# Side-chain edits in a minibinder against a RelE/ParE family toxin

A binder for this site on a type II toxin-antitoxin system RelE/ParE family toxin from Enterobacterales faces a mixed chemical problem. A strand offers backbone groups for hydrogen bonding, while the neighboring helices set small nonpolar side chains among several carboxylates and an arginine. Covering such a surface displaces water from polar groups, which then need new partners.

Target sequence: MFELLYHPEAAEEVEDLPGALRGKMARLLDQLEQRGNGLRYPLTRPVRDSLFELRASGSDIARTLFVFQKGKRIYILRCFVKKGDKTPPPEIELALKRLEDMTHG

Starting minibinder, 94 residues: HLGPISAKAARIIFSAMEKLRRLMRRGELSEEAVSEIAREVIREIARNGLSNEEAEKLVRVLRKVVGGLAGGDPFMRKFVRRLRRLLRRFRRRR

The predicted pose of the binder on its target:
């Protein structure tokens, strides 16, 4: 088991997802909590540096950016909806800023 | 500046929001229904052993999500007020 720790704004963003995507993301977050780094591609993929992406597909793609931390902890940093394949650089920058908030605040 | 919230706290938020959304979809918002959900949140805070600090963060996030969902709805405002009142009473008893 892993321990998920949410940036407060990321928790809001998961709740703000459209209904079908919200349900799918919640189930993926449960799987991530259970399996951690055992949850593999295509459900997770690396993005940049330590950052990973959890993907929930539907009419759009919901994405949750997260990092693994020491002690089987996982920081949930950003959740958003974006068409297309690549994670936009501004989303990566926001996630990394939030990581600083969680580790230095 | 808020620190992180735990998975336990997040699950309480998610469960409460699911119930509020269901009431909204069905047109079943009422003072009684939202008050029951507020009491359930406090019971879950106690059952999961959340600290006063964790409970405060949970309620702050829940207020924001409710505000984004239906900030103008009078029953949603009553939910937020009841939840804050219940949290203050809960904290005093600990």
């Amino acid at each position: 088991m892993f321990e998920l720790l949410y940036h407060p704004e990321a928790a809001e963003e998961v709740e703000d997802l459209p209904g079908a995507l919200r349900g799918k993301m919640a189930r993926l977050l449960d799987q991530l909590e259970q399996r951690g780094n055992g949850l593999r591609y295509p459900l997770t993929r690396p993005v940049r540096d330590s950052l990973f992406e959890l993907r929930a597909s539907g009419s759009d793609i919901a994405r949750t950016l997260f990092v693994f931390q020491k002690g089987k902890r996982i920081y949930i940093l950003r959740c958003f909806v974006k068409k297309g394949d690549k994670t936009p650089p501004p989303e990566i920058e926001l996630a990394l800023k939030r990581l600083e908030d969680m580790t230095h605040g | 500046h808020l620190g992180p919230i735990s998975a336990k706290a997040a699950r309480i938020i998610f469960s409460a929001m699911e119930k509020l959304r269901r009431l909204m979809r069905r047109g079943e918002l009422s003072e009684e229904a939202v008050s029951e959900i507020a009491r359930e949140v406090i019971r879950e805070i106690a059952r999961n052993g959340l600290s006063n600090e964790e409970a405060e963060k949970l309620v702050r996030v829940l207020r924001k999500v409710v505000g984004g969902l239906a900030g103008g709805d009078p029953f949603m405002r009553k939910f937020v007020r009841r939840l804050r009142r219940l949290l203050r009473r809960f904290r005093r008893r600990r």

All structures and binding outcomes here are predictions, with no affinity measurements behind them.

In the starting model, the binder's N-terminal loop and the beginning of helix 1 lie along target Leu4 to Pro8. Helix 1 continues toward target Glu15 and Arg22, and helix 3 lies over target Glu12. Each round makes one edit to the working design, the best-ranked sequence up to that point.

## Round 1: lysine in place of Arg21

Lysine in place of Arg21 ranks far worse. In binder helix 1, the arginine forms a salt bridge with target Glu15, hydrogen-bonds to its backbone, and rests against target Arg22 despite their like charges. The lysine variant cannot be placed reliably, so its contacts are unknown. Positive charge alone appears insufficient, and the working design keeps arginine.

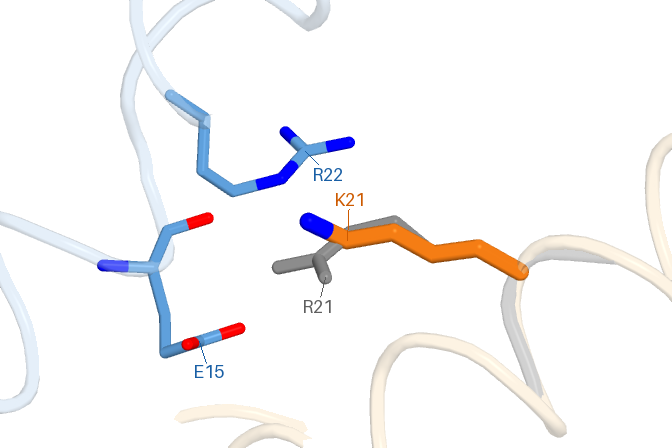
Lysine (orange) in place of Arg21 (gray), with target Glu15 and Arg22 (blue) and the variant laid onto the earlier design's pose. Each close-up shows one of several predicted models, with close polar atoms joined by dashes; the discussion ignores those that don't recur across predictions.

## Round 2: lysine in place of Ala7

The calculation strongly disfavors lysine in place of Ala7. This alanine, early in helix 1, makes a main-chain hydrogen bond with target Leu4, whereas the variant has no dependable binding geometry. A long, charged side chain may not fit where the backbones approach so closely. Alanine stays.

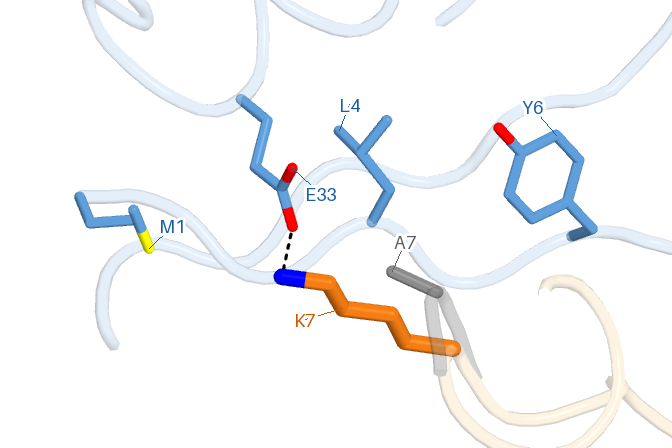
Lysine in place of Ala7, with target Met1, Leu4, Tyr6 and Glu33.

## Round 3: tyrosine in place of Lys64

Tyrosine in place of Lys64 leaves the ranking about the same. The helix 3 lysine lies against target Glu12 and forms a salt bridge with it, while tyrosine touches target Glu3 in a different binding pose. The tie therefore says little about tyrosine in the original arrangement, and the edit is not kept.

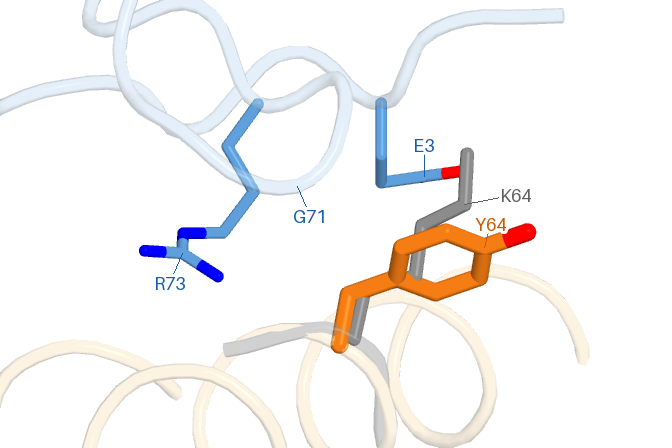
Tyrosine in place of Lys64, with target Glu3, Gly71 and Arg73 and the old binder laid onto the new pose.

## Round 4: valine in place of Ala10

With valine in place of Ala10, predicted affinity increases greatly. Both residues contact target Tyr6 from helix 1, but valine's added methyl groups plausibly fill the space beside the ring more completely. Binder Phe14 loses its own contact with that tyrosine. Val10 enters the working design.

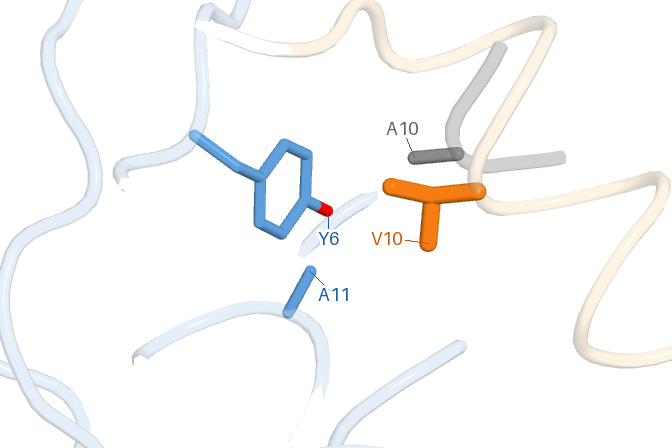
Valine in place of Ala10, with target Tyr6 and Ala11.

## Round 5: tryptophan in place of Arg21

Tryptophan in place of Arg21 is predicted to be severely damaging. The edit removes the side chain that engages both the carboxylate and the backbone of target Glu15, and no trustworthy pose emerges. A bulky, neutral indole seems a poor substitute for the charged guanidinium group, which is retained.

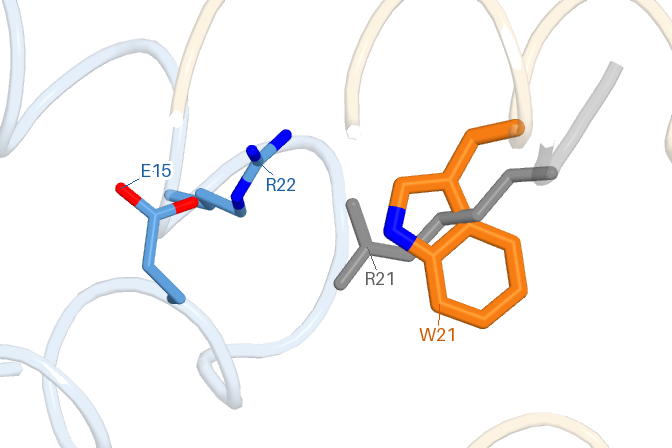
Tryptophan in place of Arg21, with target Glu15 and Arg22.

## Round 6: lysine in place of Phe14

Lysine in place of Phe14 is predicted to be tolerated, with little change in rank. This helix 1 position trades contact with target Arg22 for a salt bridge to target Glu15. Elsewhere, binder Pro4, Ile5 and Val61 gain contacts, but binder Lys64 loses its salt bridge to target Glu12. These changes may offset one another, and Phe14 remains.

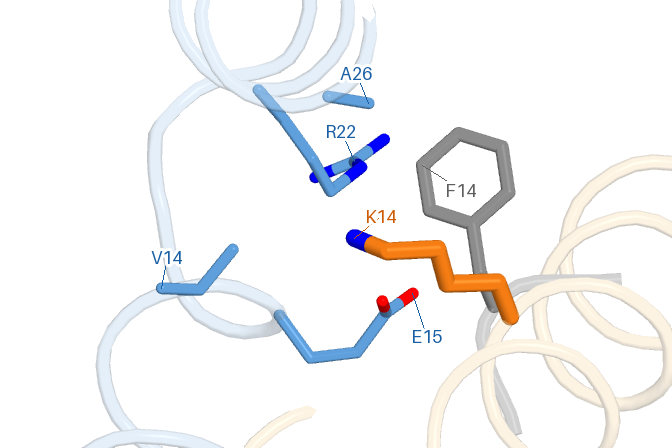
Lysine in place of Phe14, with target Val14, Glu15, Arg22 and Ala26.

## Round 7: tyrosine in place of Arg21

Predicted affinity decreases sharply with tyrosine in place of Arg21. The ring still leans on target Arg22 and removes the like-charge pairing, but the salt bridge and backbone hydrogen bond to target Glu15 disappear. Taken with lysine and tryptophan, this suggests that the position needs arginine's combination of reach, charge and hydrogen-bond donors. Arg21 stays.

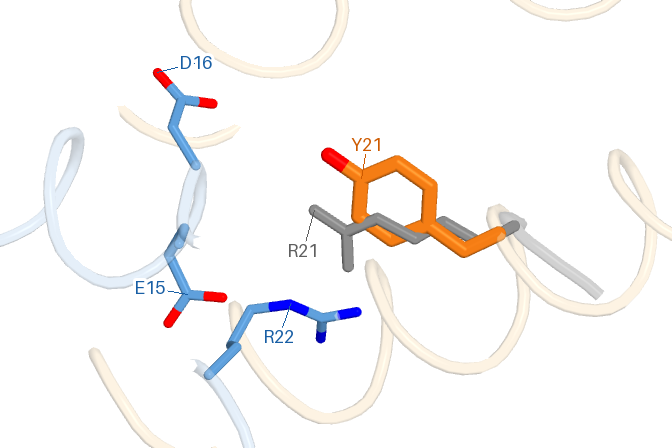
Tyrosine in place of Arg21, with target Glu15, Asp16 and Arg22.

## Round 8: valine in place of Leu2

Valine in place of Leu2 ranks better. In the binder's N-terminal loop, leucine touches only target Pro8. Valine also meets target His7 and Asp101 and forms a main-chain hydrogen bond with the latter, while binder Pro4 and Ile5 gain contact with target Leu5 and Ala11, respectively. The shorter side chain may let the loop settle closer. Val2 is carried forward.

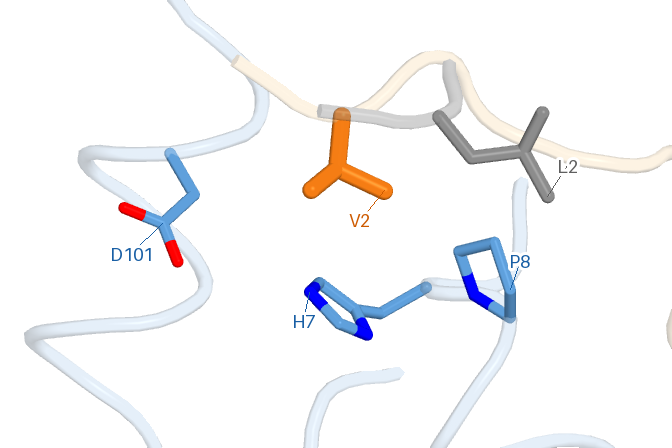
Valine in place of Leu2, with target His7, Pro8 and Asp101.

## Round 9: methionine in place of Val65

Methionine in place of Val65 is disfavored by the calculation. From helix 3, it preserves valine's contacts with target Glu12 and Glu15 and extends to target Ala11. Nearby contacts shift, with losses between binder Ile5 and target Ala11, binder Ile13 and target Glu15, and binder Phe14 and target Arg22. The longer side chain may crowd its neighbors, and valine is retained.

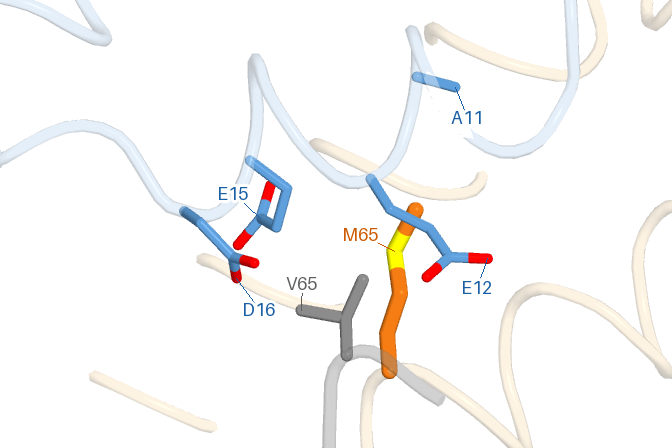
Methionine in place of Val65, with target Ala11, Glu12, Glu15 and Asp16.

## Round 10: arginine in place of Gly68

Arginine in place of Gly68 is predicted to be advantageous. Glycine makes no lasting target contact from this part of helix 3, whereas arginine forms salt bridges with target Glu12 and Asp16. Those acids lie a helical turn apart, well spaced for a long cationic side chain. Their engagement apparently outweighs a lost contact between binder Val61 and target Pro8. Arg68 joins the working design.

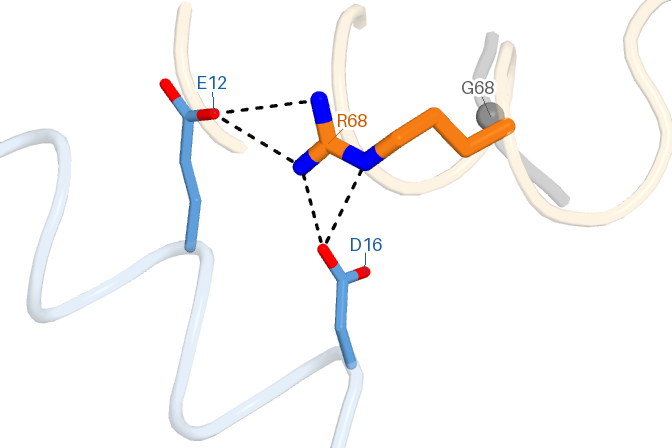
Arginine in place of Gly68, with target Glu12 and Asp16.

## Round 11: threonine in place of His1

Predicted affinity is essentially unchanged by threonine in place of His1. The binder's first residue shifts its contact from target His104 to Gly105, and binder Ile5 loses touch with target Ala11. Chain ends are often mobile, which may explain the indifference. His1 remains.

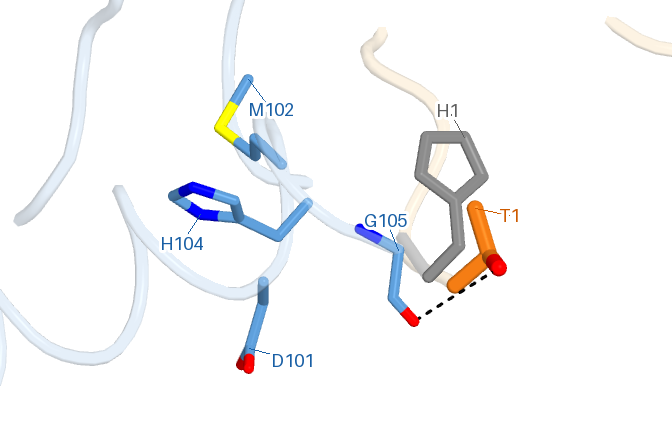
Threonine in place of His1, with target Asp101, Met102, His104 and Gly105.

## Round 12: methionine in place of Glu18

Methionine in place of Glu18 ranks about level with the working design. The helix 1 glutamate forms a salt bridge with target Arg22, while methionine finds no consistent partner. The ion pair seems to add little, perhaps because water competes well for both charges. The edit is not adopted.

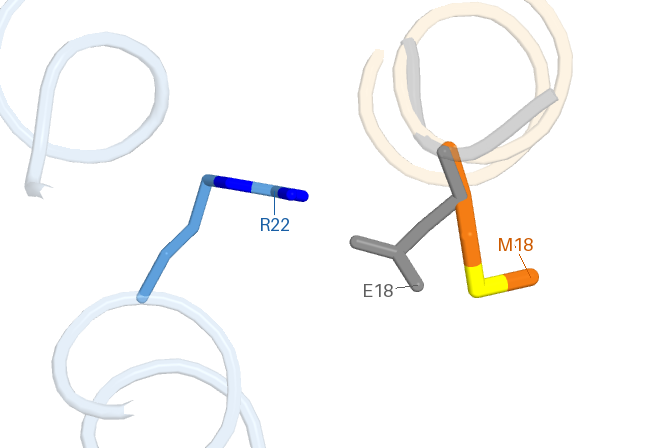
Methionine in place of Glu18, with target Arg22.

## Round 13: tryptophan in place of Phe14

The calculation neither favors nor disfavors tryptophan in place of Phe14. In the current working design, phenylalanine touches target Glu15, Arg22 and Ala26, and the larger ring exchanges Arg22 for target Leu29. Binder Glu18 loses its salt bridge, while binder His1 gains a hydrogen bond to the backbone of target Asp101. The extra ring area brings no evident benefit, and Phe14 stays.

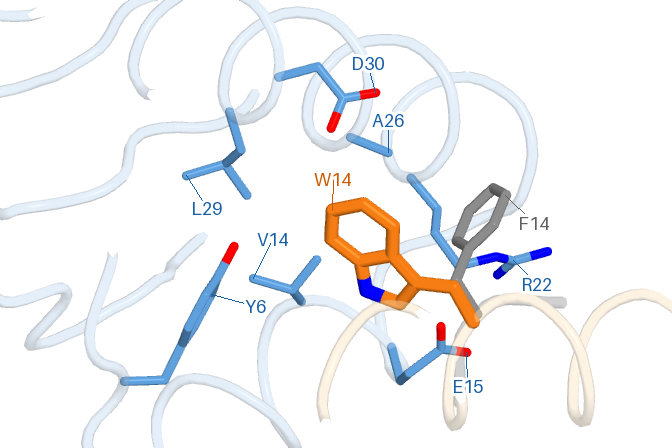
Tryptophan in place of Phe14, with target residues including Glu15, Arg22, Ala26 and Leu29.

## Round 14: aspartate in place of Glu18

Aspartate in place of Glu18 makes no clear difference to predicted affinity. The shorter acid keeps the salt bridge to target Arg22 without glutamate's close packing, and binder Ile5 shifts from target Ala11 to Pro8. As with methionine, the result suggests a permissive position. The working design is unchanged.

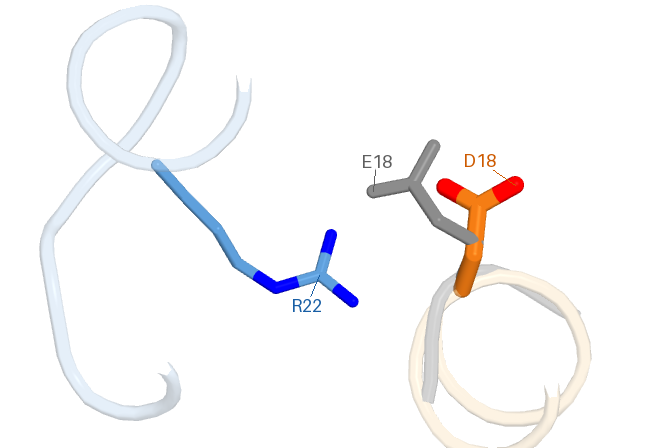
Aspartate in place of Glu18, with target Arg22.

## Round 15: valine in place of Ile13

Valine in place of Ile13 is predicted to be tolerated, without a gain. Both branched side chains rest against target Glu15 from helix 1, so isoleucine's extra carbon appears dispensable. Ile13 is kept.

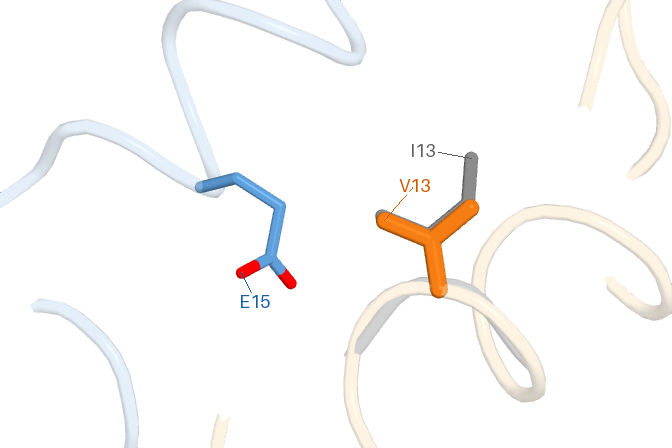
Valine in place of Ile13, with target Glu15.

## Round 16: arginine in place of Lys64

With arginine in place of Lys64, the design ranks about the same. Either cation lies along target Glu12 and pairs with its carboxylate, which suggests that the two are interchangeable here. Binder His1 gains a hydrogen bond to the backbone of target Asp101 and binder Pro4 meets target Met102, to no apparent effect. Lysine stays.

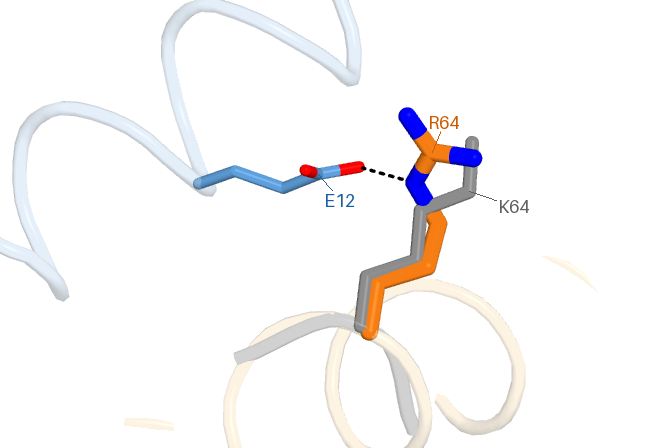
Arginine in place of Lys64, with target Glu12.

## Round 17: isoleucine in place of Val10

Isoleucine in place of Val10 ranks worse. It maintains the contact with target Tyr6 and also reaches target Ala11, while binder Ile5 moves from that alanine to target Pro8. The likely explanation is a confined space that alanine underfills and isoleucine overfills. The working design keeps valine.

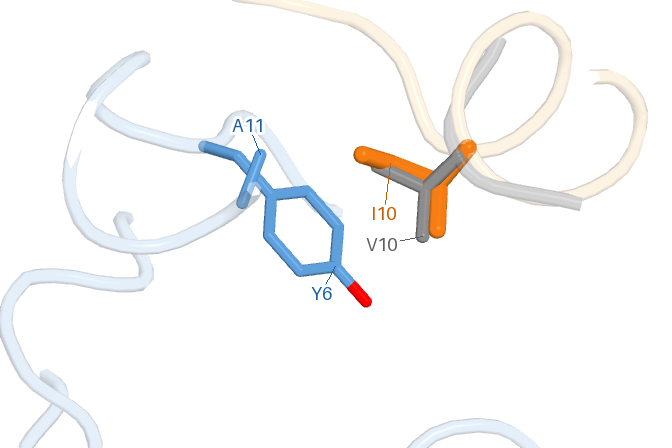
Isoleucine in place of Val10, with target Tyr6 and Ala11.

## Round 18: tyrosine in place of Phe14

Predicted affinity holds steady with tyrosine in place of Phe14. Both rings contact target Glu15, Arg22 and Ala26, and the hydroxyl adds no new interaction. Since lysine and tryptophan also tie, this position appears to accept varied large side chains. Phenylalanine is retained.

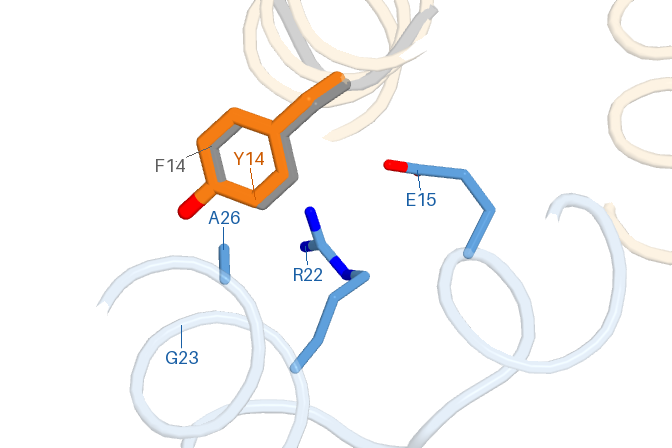
Tyrosine in place of Phe14, with target Glu15, Arg22, Gly23 and Ala26.

## Round 19: arginine in place of Ile13

Arginine in place of Ile13 is strongly disfavored by the calculation. It keeps the contact with target Glu15 and even adds a salt bridge. However, binder Val61 and Lys64 no longer nestle against target Glu12, and binder Ile5 shifts from target Ala11 to Pro8. Accommodating the long, charged side chain may disturb the seating of helix 3 at a cost the ion pair cannot repay. Ile13 stays.

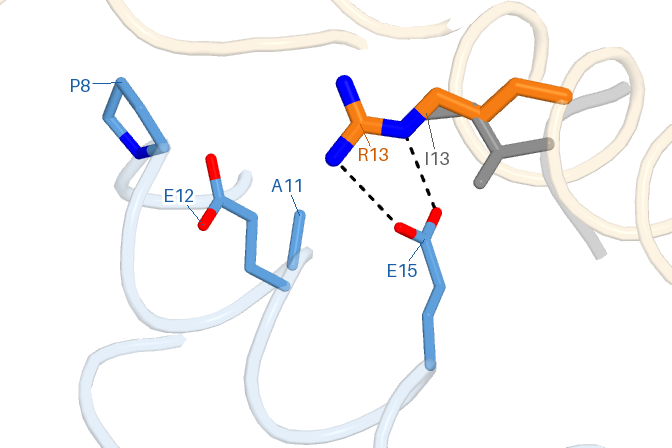
Arginine in place of Ile13, with target Pro8, Ala11, Glu12 and Glu15.

## The design with Val2, Val10 and Arg68

The best design overall carries valine in place of Leu2, valine in place of Ala10 and arginine in place of Gly68. It ranks far better than the start, and its interface is predicted with confidence.

Final sequence: HVGPISAKAVRIIFSAMEKLRRLMRRGELSEEAVSEIAREVIREIARNGLSNEEAEKLVRVLRKVVGRLAGGDPFMRKFVRRLRRLLRRFRRRR

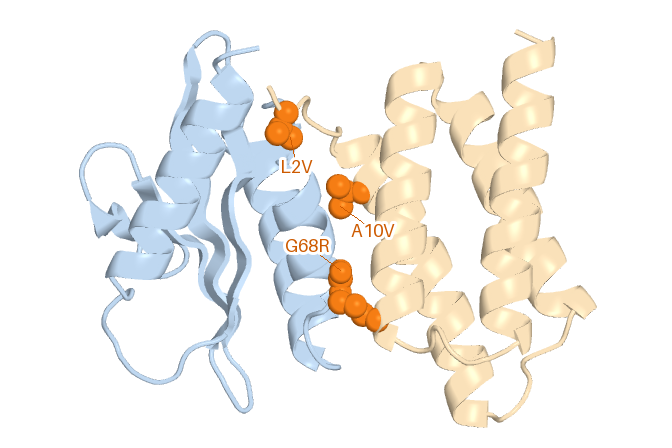
The final complex, with the target pale blue, the binder pale orange and the side chains that differ from the start as orange spheres.

Along the target's strand, the predictions favor compact side chains that allow close backbone contact. Binder Ile5 and Ala7 form main-chain hydrogen bonds with target Tyr6 and Leu4, and binder Val2 does the same with target Asp101 nearby. Size matters at binder position 10, where valine suits the space beside target Tyr6 better than alanine or isoleucine.

Over the acidic helix, the predictions favor specifically placed cations: binder Arg21 at the backbone of target Glu15, binder Arg68 at target Glu12 and Asp16, and lysine or arginine at binder position 64 in this pose. Binder Arg11 also pairs with target Asp30 and Glu33, although no edit tests it. Binder positions 13 and 65 are best left branched and nonpolar, while positions 1, 14 and 18 allow some latitude.

The edits to avoid, by these predictions, are replacement of binder Arg21, lysine at position 7, arginine at position 13, and side chains larger than valine at positions 10 and 65. A new contact or salt bridge appears useful only when the rest of the interface can accommodate it.